The surface our binder covers belongs to a PRC-barrel domain-containing protein from Alphaproteobacteria. It is a patchwork of strands, loops and a little helix, where hydrophobic side chains lie among serines and aspartates.

The target sequence is: MRIFLPVLFSLIAVPALAQSKMVEVHDRAAMPGFSINADVADDLDVFNQAGQKIGEVEEVVGSTRETPEALVVDFEDQVVDYGPEDRIIPLSAFTFDGSGMVMADGITATEMPRWRD

The binder is a nanobody, and it starts as: QVQLVESGGGLVQAGGSLRLSCAASGFTGIITRMAWYRQAPGKEREWVAAIIISGGSTRYADSVKGRFTISRDNAKNTVYLQMNSLKPEDTAVYYCNVLSKGADGWYGIYWGQGTQVTVSA

A model of the two together, with the target as the first chain:
């Protein structure tokens, strides 16, 4: 008489990914802590800490049209390996240096939400 | 009325040099950065060089480092781009760009009309 020990295979439900709803902000929306509005910000380039251009701001976005929370960045394919998609990067990753947006080191842009608008 | 006027474009053979100028006028605030961008036919506009007015620090795109020099005449609100060792891939319309800080402490951004640079093989 064989005794067979059952292997319990639990199906753990993968949590649904939280999806950020972001909209383009108004041109005159103030960029918190930057002394620029969204209209100026969306014409700026993005640099790394070494001063190399890594992309450009395509849009300023937030949870409402009045409150900037993130930048949509179009990264340079030849300089960085972030893929062809624009990425939503939180404002906390940037400083404005009077010339452009400087992105903090250690941001893995390929793990950031894509922008489809 | 804010105006940015580029000049100094033209036709030059590969290996030659050109000097672009951008005269800024009509600003009520303080100019904080002057920059050059370029746009080749069928391509998106790309940043070339910038000078931050306070301290005079300069930045360059990798494609032009060692060949191009940005400079400024503080007395005239004029920025220059000295372009040496020109290549056919430098052919583009070159645009002047200015950031200005207003009296309210907020920045504005302004573009010139552009000047054509053509580099023949």
């Amino acid at each position: 008489m064989r005794i067979f020990l059952p292997v319990l295979f639990s199906l753990i439900a993968v949590p649904a990914l939280a999806q950020s709803k972001m909209v383009e902000v108004h041109d005159r929306a103030a960029m918190p802590g930057f002394s620029i509005n969204a209209d100026v910000a969306d014409d700026l380039d993005v640099f790394n800490q070494a001063g190399q251009k890594i992309g450009e701001v395509e849009e300023v976005v937030g949870s409402t049209r009045e409150t900037p929370e993130a930048l949509v960045v179009d990264f340079e394919d030849q300089v960085v390996d972030y893929g062809p998609e624009d990425r939503i990067i939180p404002l906390s990753a940037f400083t404005f240096d009077g010339s452009g947006m400087v992105m903090a080191d250690g941001i893995t842009a390929t793990e950031m939400p894509r922008w489809r608008d | 009325q804010v105006q940015l006027v580029e000049s100094g474009g033209g036709l030059v053979q590969a290996g030659g040099s050109l000097r672009l100028s951008c005269a800024a006028s009509g600003f009520t605030g303080i100019i904080t950065r002057m920059a050059w961008y370029r746009q080749a036919p069928g391509k998106e506009r790309e940043w070339v060089a910038a000078i931050i007015i306070s301290g005079g620090s300069t930045r360059y795109a990798d494609s032009v480092k060692g060949r191009f020099t940005i400079s400024r005449d503080n007395a005239k609100n004029t920025v220059y781009l000295q372009m040496n060792s020109l290549k056919p891939e430098d052919t583009a319309v070159y645009y002047c760009n200015v950031l200005s800080k207003g009296a309210d402490g907020w920045y504005g951004i302004y573009w010139g009309q552009g000047t054509q640079v053509t580099v023949s093989a």

Residues are numbered sequentially along each chain, not by an antibody scheme. Every complex here is a computed model, and every binding outcome is a prediction drawn from those models.

We begin with two swaps in the binder's CDR3 loop, leucine 99 to tyrosine and tyrosine 107 to phenylalanine. The variant ranks far lower than the start, our running best. Leu99 originally rests against the target's Leu44, Phe96 and Ser99, while Tyr107 touches Ser35, Ile36 and Phe96 and pairs its backbone with that of Ser35. The variant cannot be placed reliably, and we cannot separate the two effects.

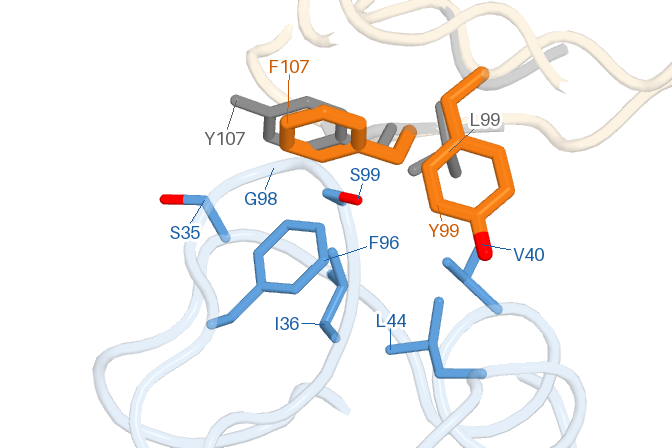
Leucine 99 to tyrosine and tyrosine 107 to phenylalanine, with old side chains gray, new ones orange, and target residues including Ser35, Leu44 and Phe96 blue. The close-ups each come from a single predicted structure, whose polar contacts are dashed; the discussion ignores those that don't recur across predictions.

Next, arginine 59 to leucine, in CDR2, comes with tyrosine 107 to isoleucine. Predicted affinity decreases sharply. Leucine cannot make Arg59's salt bridge to the target's Asp97, and isoleucine lacks Tyr107's ring. Either loss might explain why no convincing binding mode emerges.

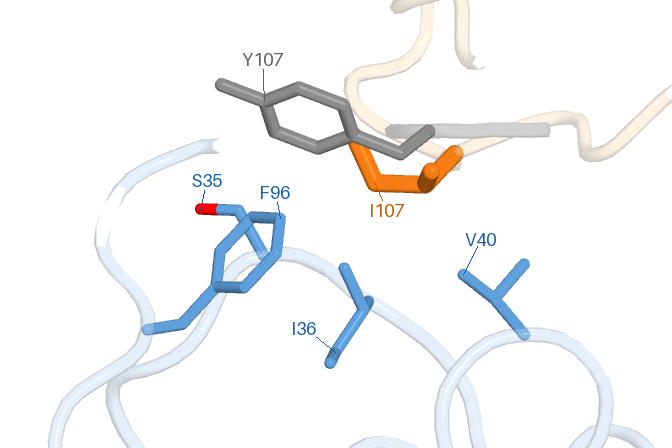
Tyrosine 107 to isoleucine, overlaid on the earlier pose beside target Ser35, Ile36 and Phe96.

Glycine 108 to tyrosine with isoleucine 109 to glutamine, both in CDR3, is predicted to destabilize the complex. Gly108 only grazes the target's Val40, whereas Ile109 leans on the helical Val40 and Asp43. The new geometry is uncertain, but a polar amide may be a poor partner for valine.

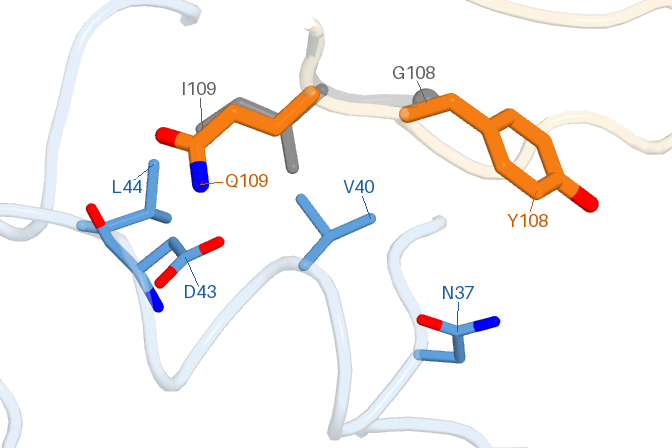
Glycine 108 to tyrosine and isoleucine 109 to glutamine, overlaid on the earlier pose near target Val40 and Asp43.

In CDR1, arginine 33 to lysine is expected to give a weaker binder. Arg33 lies against the target's Ser99 and hydrogen-bonds to its backbone. Lysine keeps the charge yet finds no dependable placement, suggesting that hydrogen-bond geometry matters more here than charge.

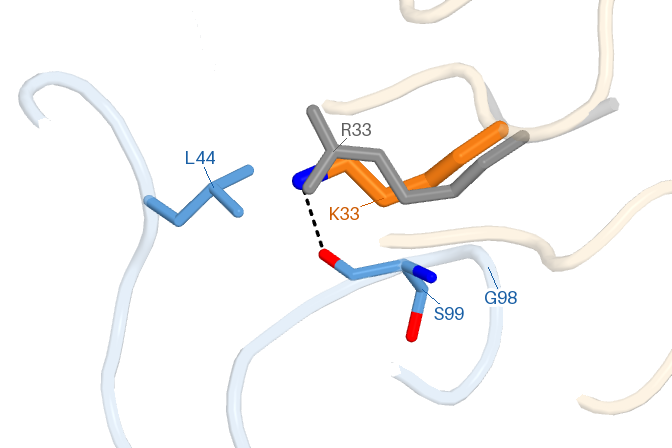
Arginine 33 to lysine, beside target Leu44, Gly98 and Ser99.

Isoleucine 52 to asparagine, in CDR2, is predicted to be harmless, ranking about level. Packing against the target's Ser99 gives way to a hydrogen bond with it, and the binder's Trp47 replaces Tyr37 in resting against target Asp45. It looks like an even trade, and Ile52 stays.

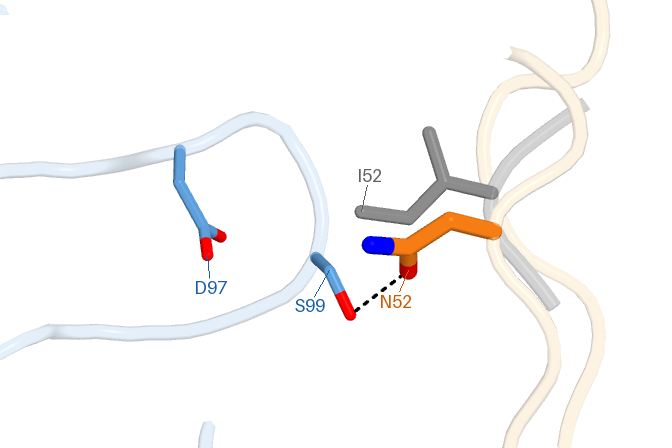
Isoleucine 52 to asparagine, near target Asp97 and Ser99.

Now take arginine 59 to glutamine, which ranks lower. Glutamine is polar but neutral, so it cannot form the salt bridge to target Asp97. That is the likely cost, although the model is too unsure to show new contacts.

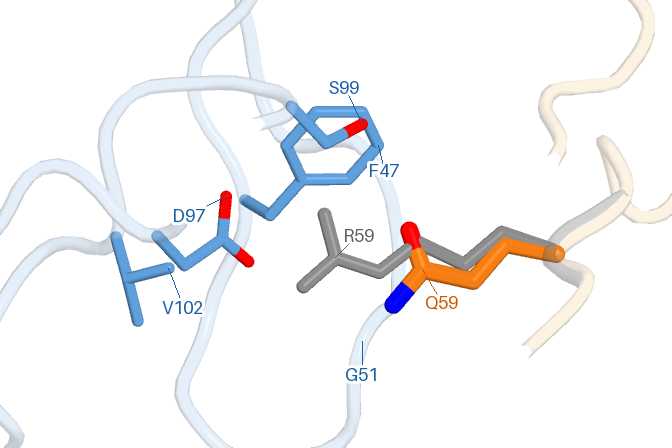
Arginine 59 to glutamine, overlaid on the earlier pose near target Phe47, Gly51 and Asp97.

With tyrosine 107 to arginine, predicted affinity decreases steeply. Tyrosine offers a ring to the target's Ile36 and Phe96, and a flexible, charged chain probably suits those oily neighbors badly. No trustworthy pose is found.

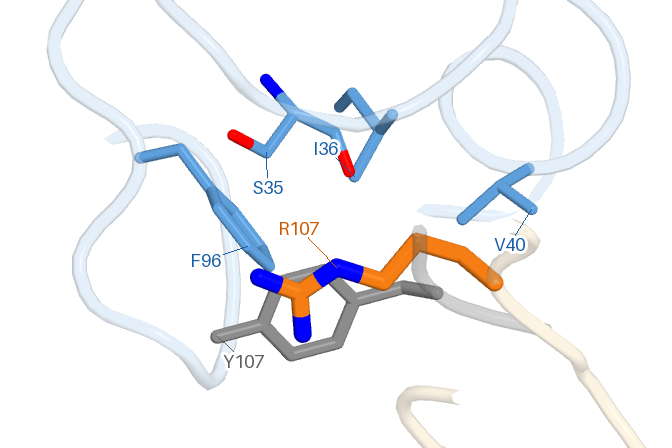
Tyrosine 107 to arginine, overlaid on the earlier pose by target Ser35, Ile36 and Phe96.

Arginine 33 to isoleucine is predicted to be very harmful. This side chain cannot hydrogen-bond to the target loop around Ser99, which may be why the binder's position is left unresolved. The start remains the running best.

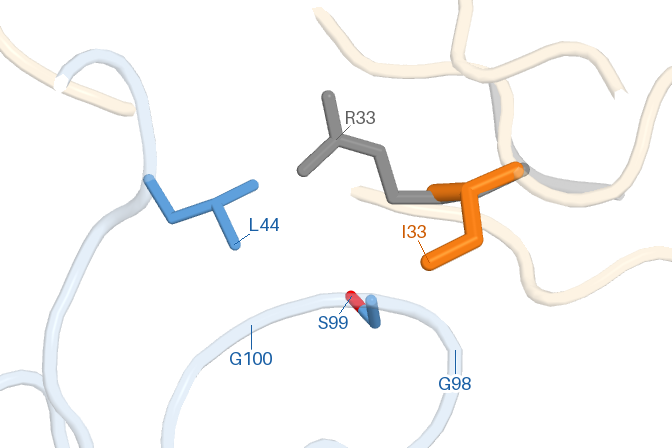
Arginine 33 to isoleucine, overlaid on the earlier pose near target Gly98 and Ser99.

Back in CDR3, we pair tryptophan 106 to phenylalanine with isoleucine 109 to methionine. This variant ranks far higher and becomes the running best. Phe106 keeps tryptophan's contacts with the target's Ala30, Ser35 and Ile36 and adds Asn37, while Met109 still meets Val40 and Asp43. Elsewhere, packing on target Asp45 passes from Tyr37 to Trp47, and Leu99 lets go of target Ser99. The smaller ring, the more pliable chain, or both may fit better; neither can take the credit alone.

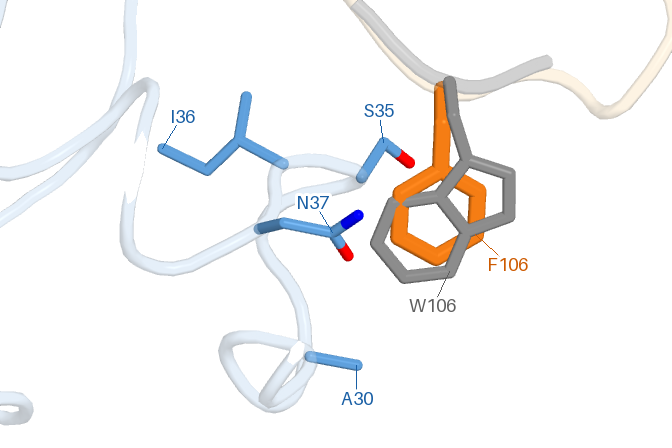
Tryptophan 106 to phenylalanine, against target Ala30, Ser35, Ile36 and Asn37.

On that background, leucine 99 to phenylalanine is predicted to destabilize the complex. Leucine here touches only the target's Phe96; the ring also reaches Leu44, Gly98 and Ser99, and the binder's Arg33 gains a hydrogen bond to Ser99. So more contact need not help, perhaps because the ring crowds the site.

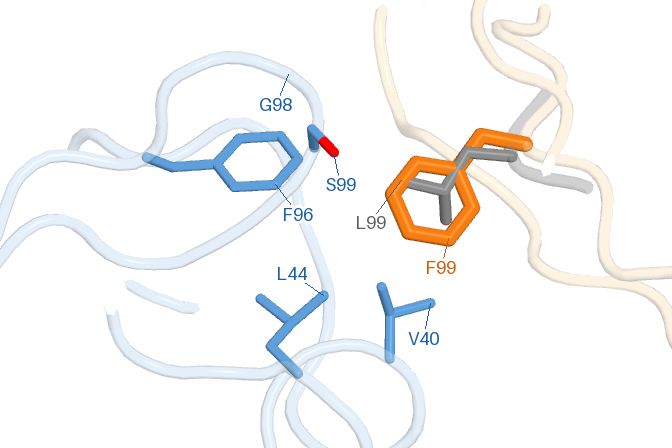
Leucine 99 to phenylalanine, among target Leu44, Phe96, Gly98 and Ser99.

Combine arginine 59 to leucine with phenylalanine 106 to serine, and we expect a much weaker binder. Arg59 now touches target Phe47 as well as pairing with Asp97, and Phe106 covers the target loop around Ile36. The variant gives up both charge and ring, and has no clear way to dock.

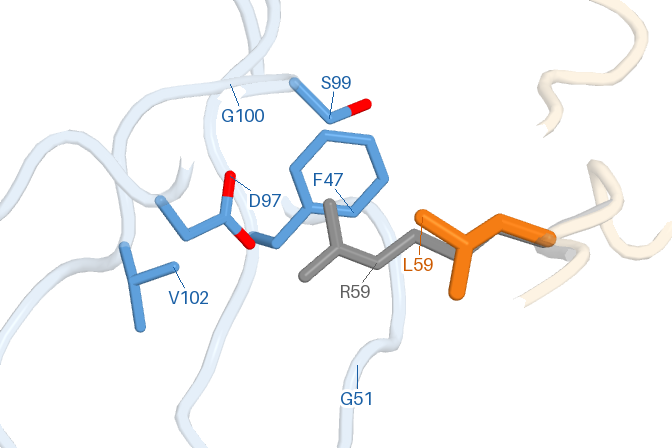
Arginine 59 to leucine, overlaid on the earlier pose near target Phe47 and Asp97.

Glycine 108 to tyrosine, alone this time, leaves predicted affinity about unchanged and is not kept. Like glycine, tyrosine merely brushes the target's Val40. That points to Gln109 as the trouble in the earlier pair, though the background has since changed.

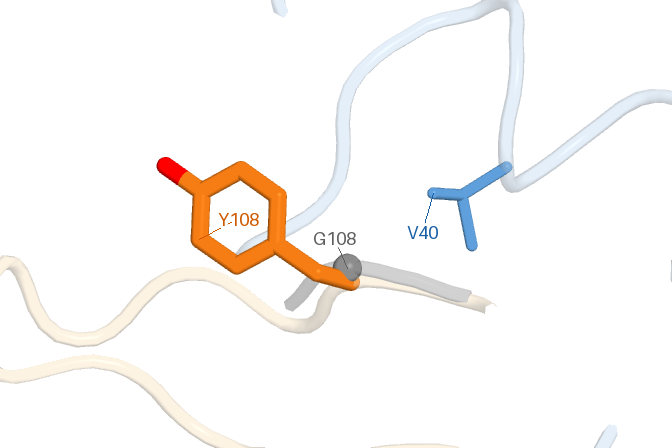
Glycine 108 to tyrosine, next to target Val40.

Serine 54 to glycine, in CDR2, together with methionine 109 to leucine, ranks far lower. Neither residue at 54 holds a lasting contact, and leucine meets the target's Val40 and Asp43 just as methionine does. The contacts do not explain this drop.

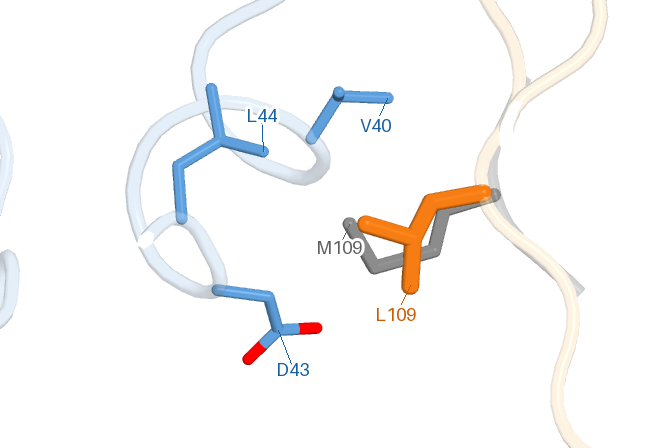
Methionine 109 to leucine, beside target Val40, Asp43 and Leu44.

With arginine 33 to serine, predicted affinity increases, and we have a new running best. Serine still touches the target's Ser99, but its hydrogen bond goes to the backbone of Gly98. The binder's Thr32 now also nestles against Gly98 and bonds to its backbone, and Leu99 regains target Leu44. Tyr107 stops packing against target Ser35, and the binder's Glu44 is no longer near the like-charged target Asp74. Plausibly, a small hydrogen-bonding side chain lets CDR1 settle closer, as lysine and isoleucine would not.

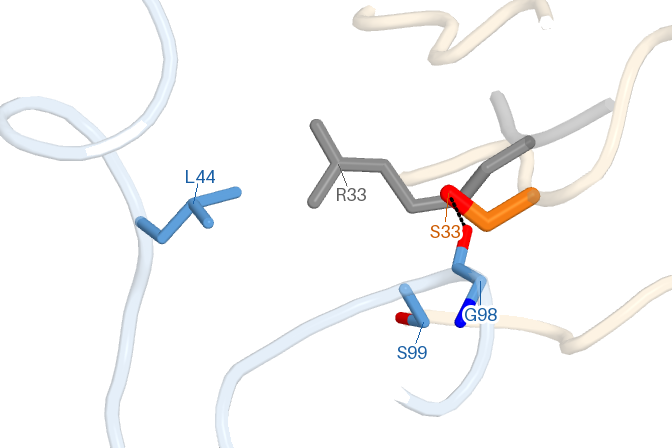
Arginine 33 to serine, by target Leu44, Gly98 and Ser99.

Arginine 59 to glutamine returns in this new setting, where it is predicted to be strongly harmful. Arginine by now lies along the target's Phe47 and Gly51 while bridging to Asp97, so there may be more to lose. Once again, the variant has no reliable placement.

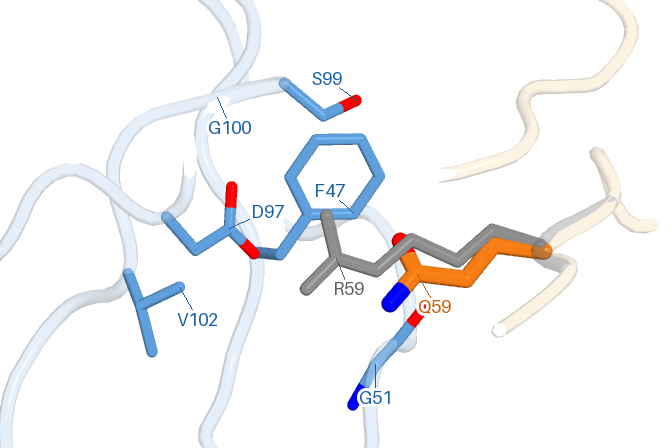
Arginine 59 to glutamine, overlaid on the earlier pose among target Phe47, Gly51 and Asp97.

Leucine 99 to isoleucine is predicted to stabilize the complex, and the swap is kept. Leucine touches the target's Leu44, Phe96 and Ser99, but isoleucine retains only Ser99. Meanwhile the binder's Ser33 moves its hydrogen bond from target Gly98 to Ser99. A compact side chain may leave its neighbors room to adjust, though the contacts alone do not account for the gain.

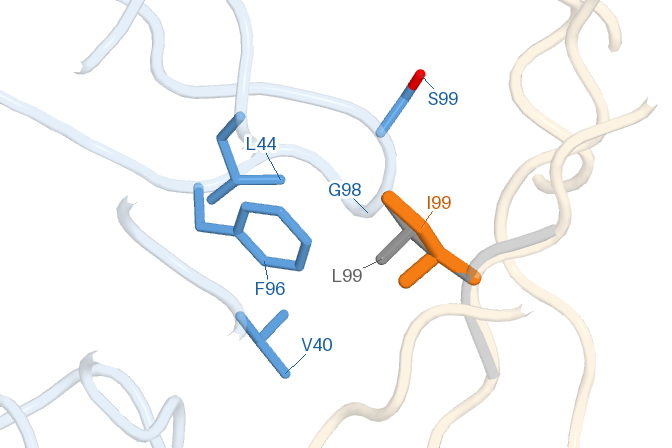
Leucine 99 to isoleucine, near target Leu44, Phe96 and Ser99.

That variant is the best overall. Carrying Ser33, Ile99, Phe106 and Met109, it ranks far higher than the start, and its interface is modeled with confidence.

Its sequence is: QVQLVESGGGLVQAGGSLRLSCAASGFTGIITSMAWYRQAPGKEREWVAAIIISGGSTRYADSVKGRFTISRDNAKNTVYLQMNSLKPEDTAVYYCNVISKGADGFYGMYWGQGTQVTVSA

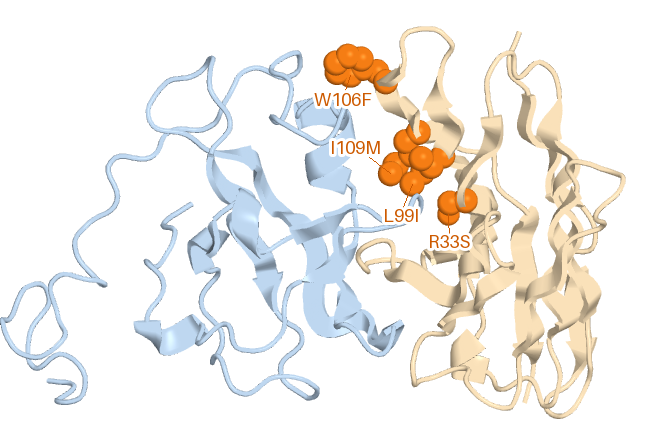
The whole final complex, with the target pale blue, the binder pale orange, and side chains that differ from the start as orange spheres.

So what does this target want from a binder? The predictions favor arginine at 59, facing the target's Asp97 and Phe47, and aromatic rings at 106 and 107, over the target loop around Ile36 and nearby Phe96. They favor phenylalanine at 106 and methionine at 109 as a pair, with the methionine against the target's helix. Toward the target's Gly98 and Ser99, they prefer a small hydrogen-bonding serine at 33, supported by Thr32, and a compact aliphatic residue at 99. The framework's Tyr37 and Trp47, never varied, complete the interface at target Asp45, Phe47 and Lys53, while positions 52 and 108 each tolerate the one alternative tried. The predictions argue against removing the charge at 59, placing arginine at 107, using lysine or isoleucine at 33, or putting a ring at 99, even when it touches more of the target.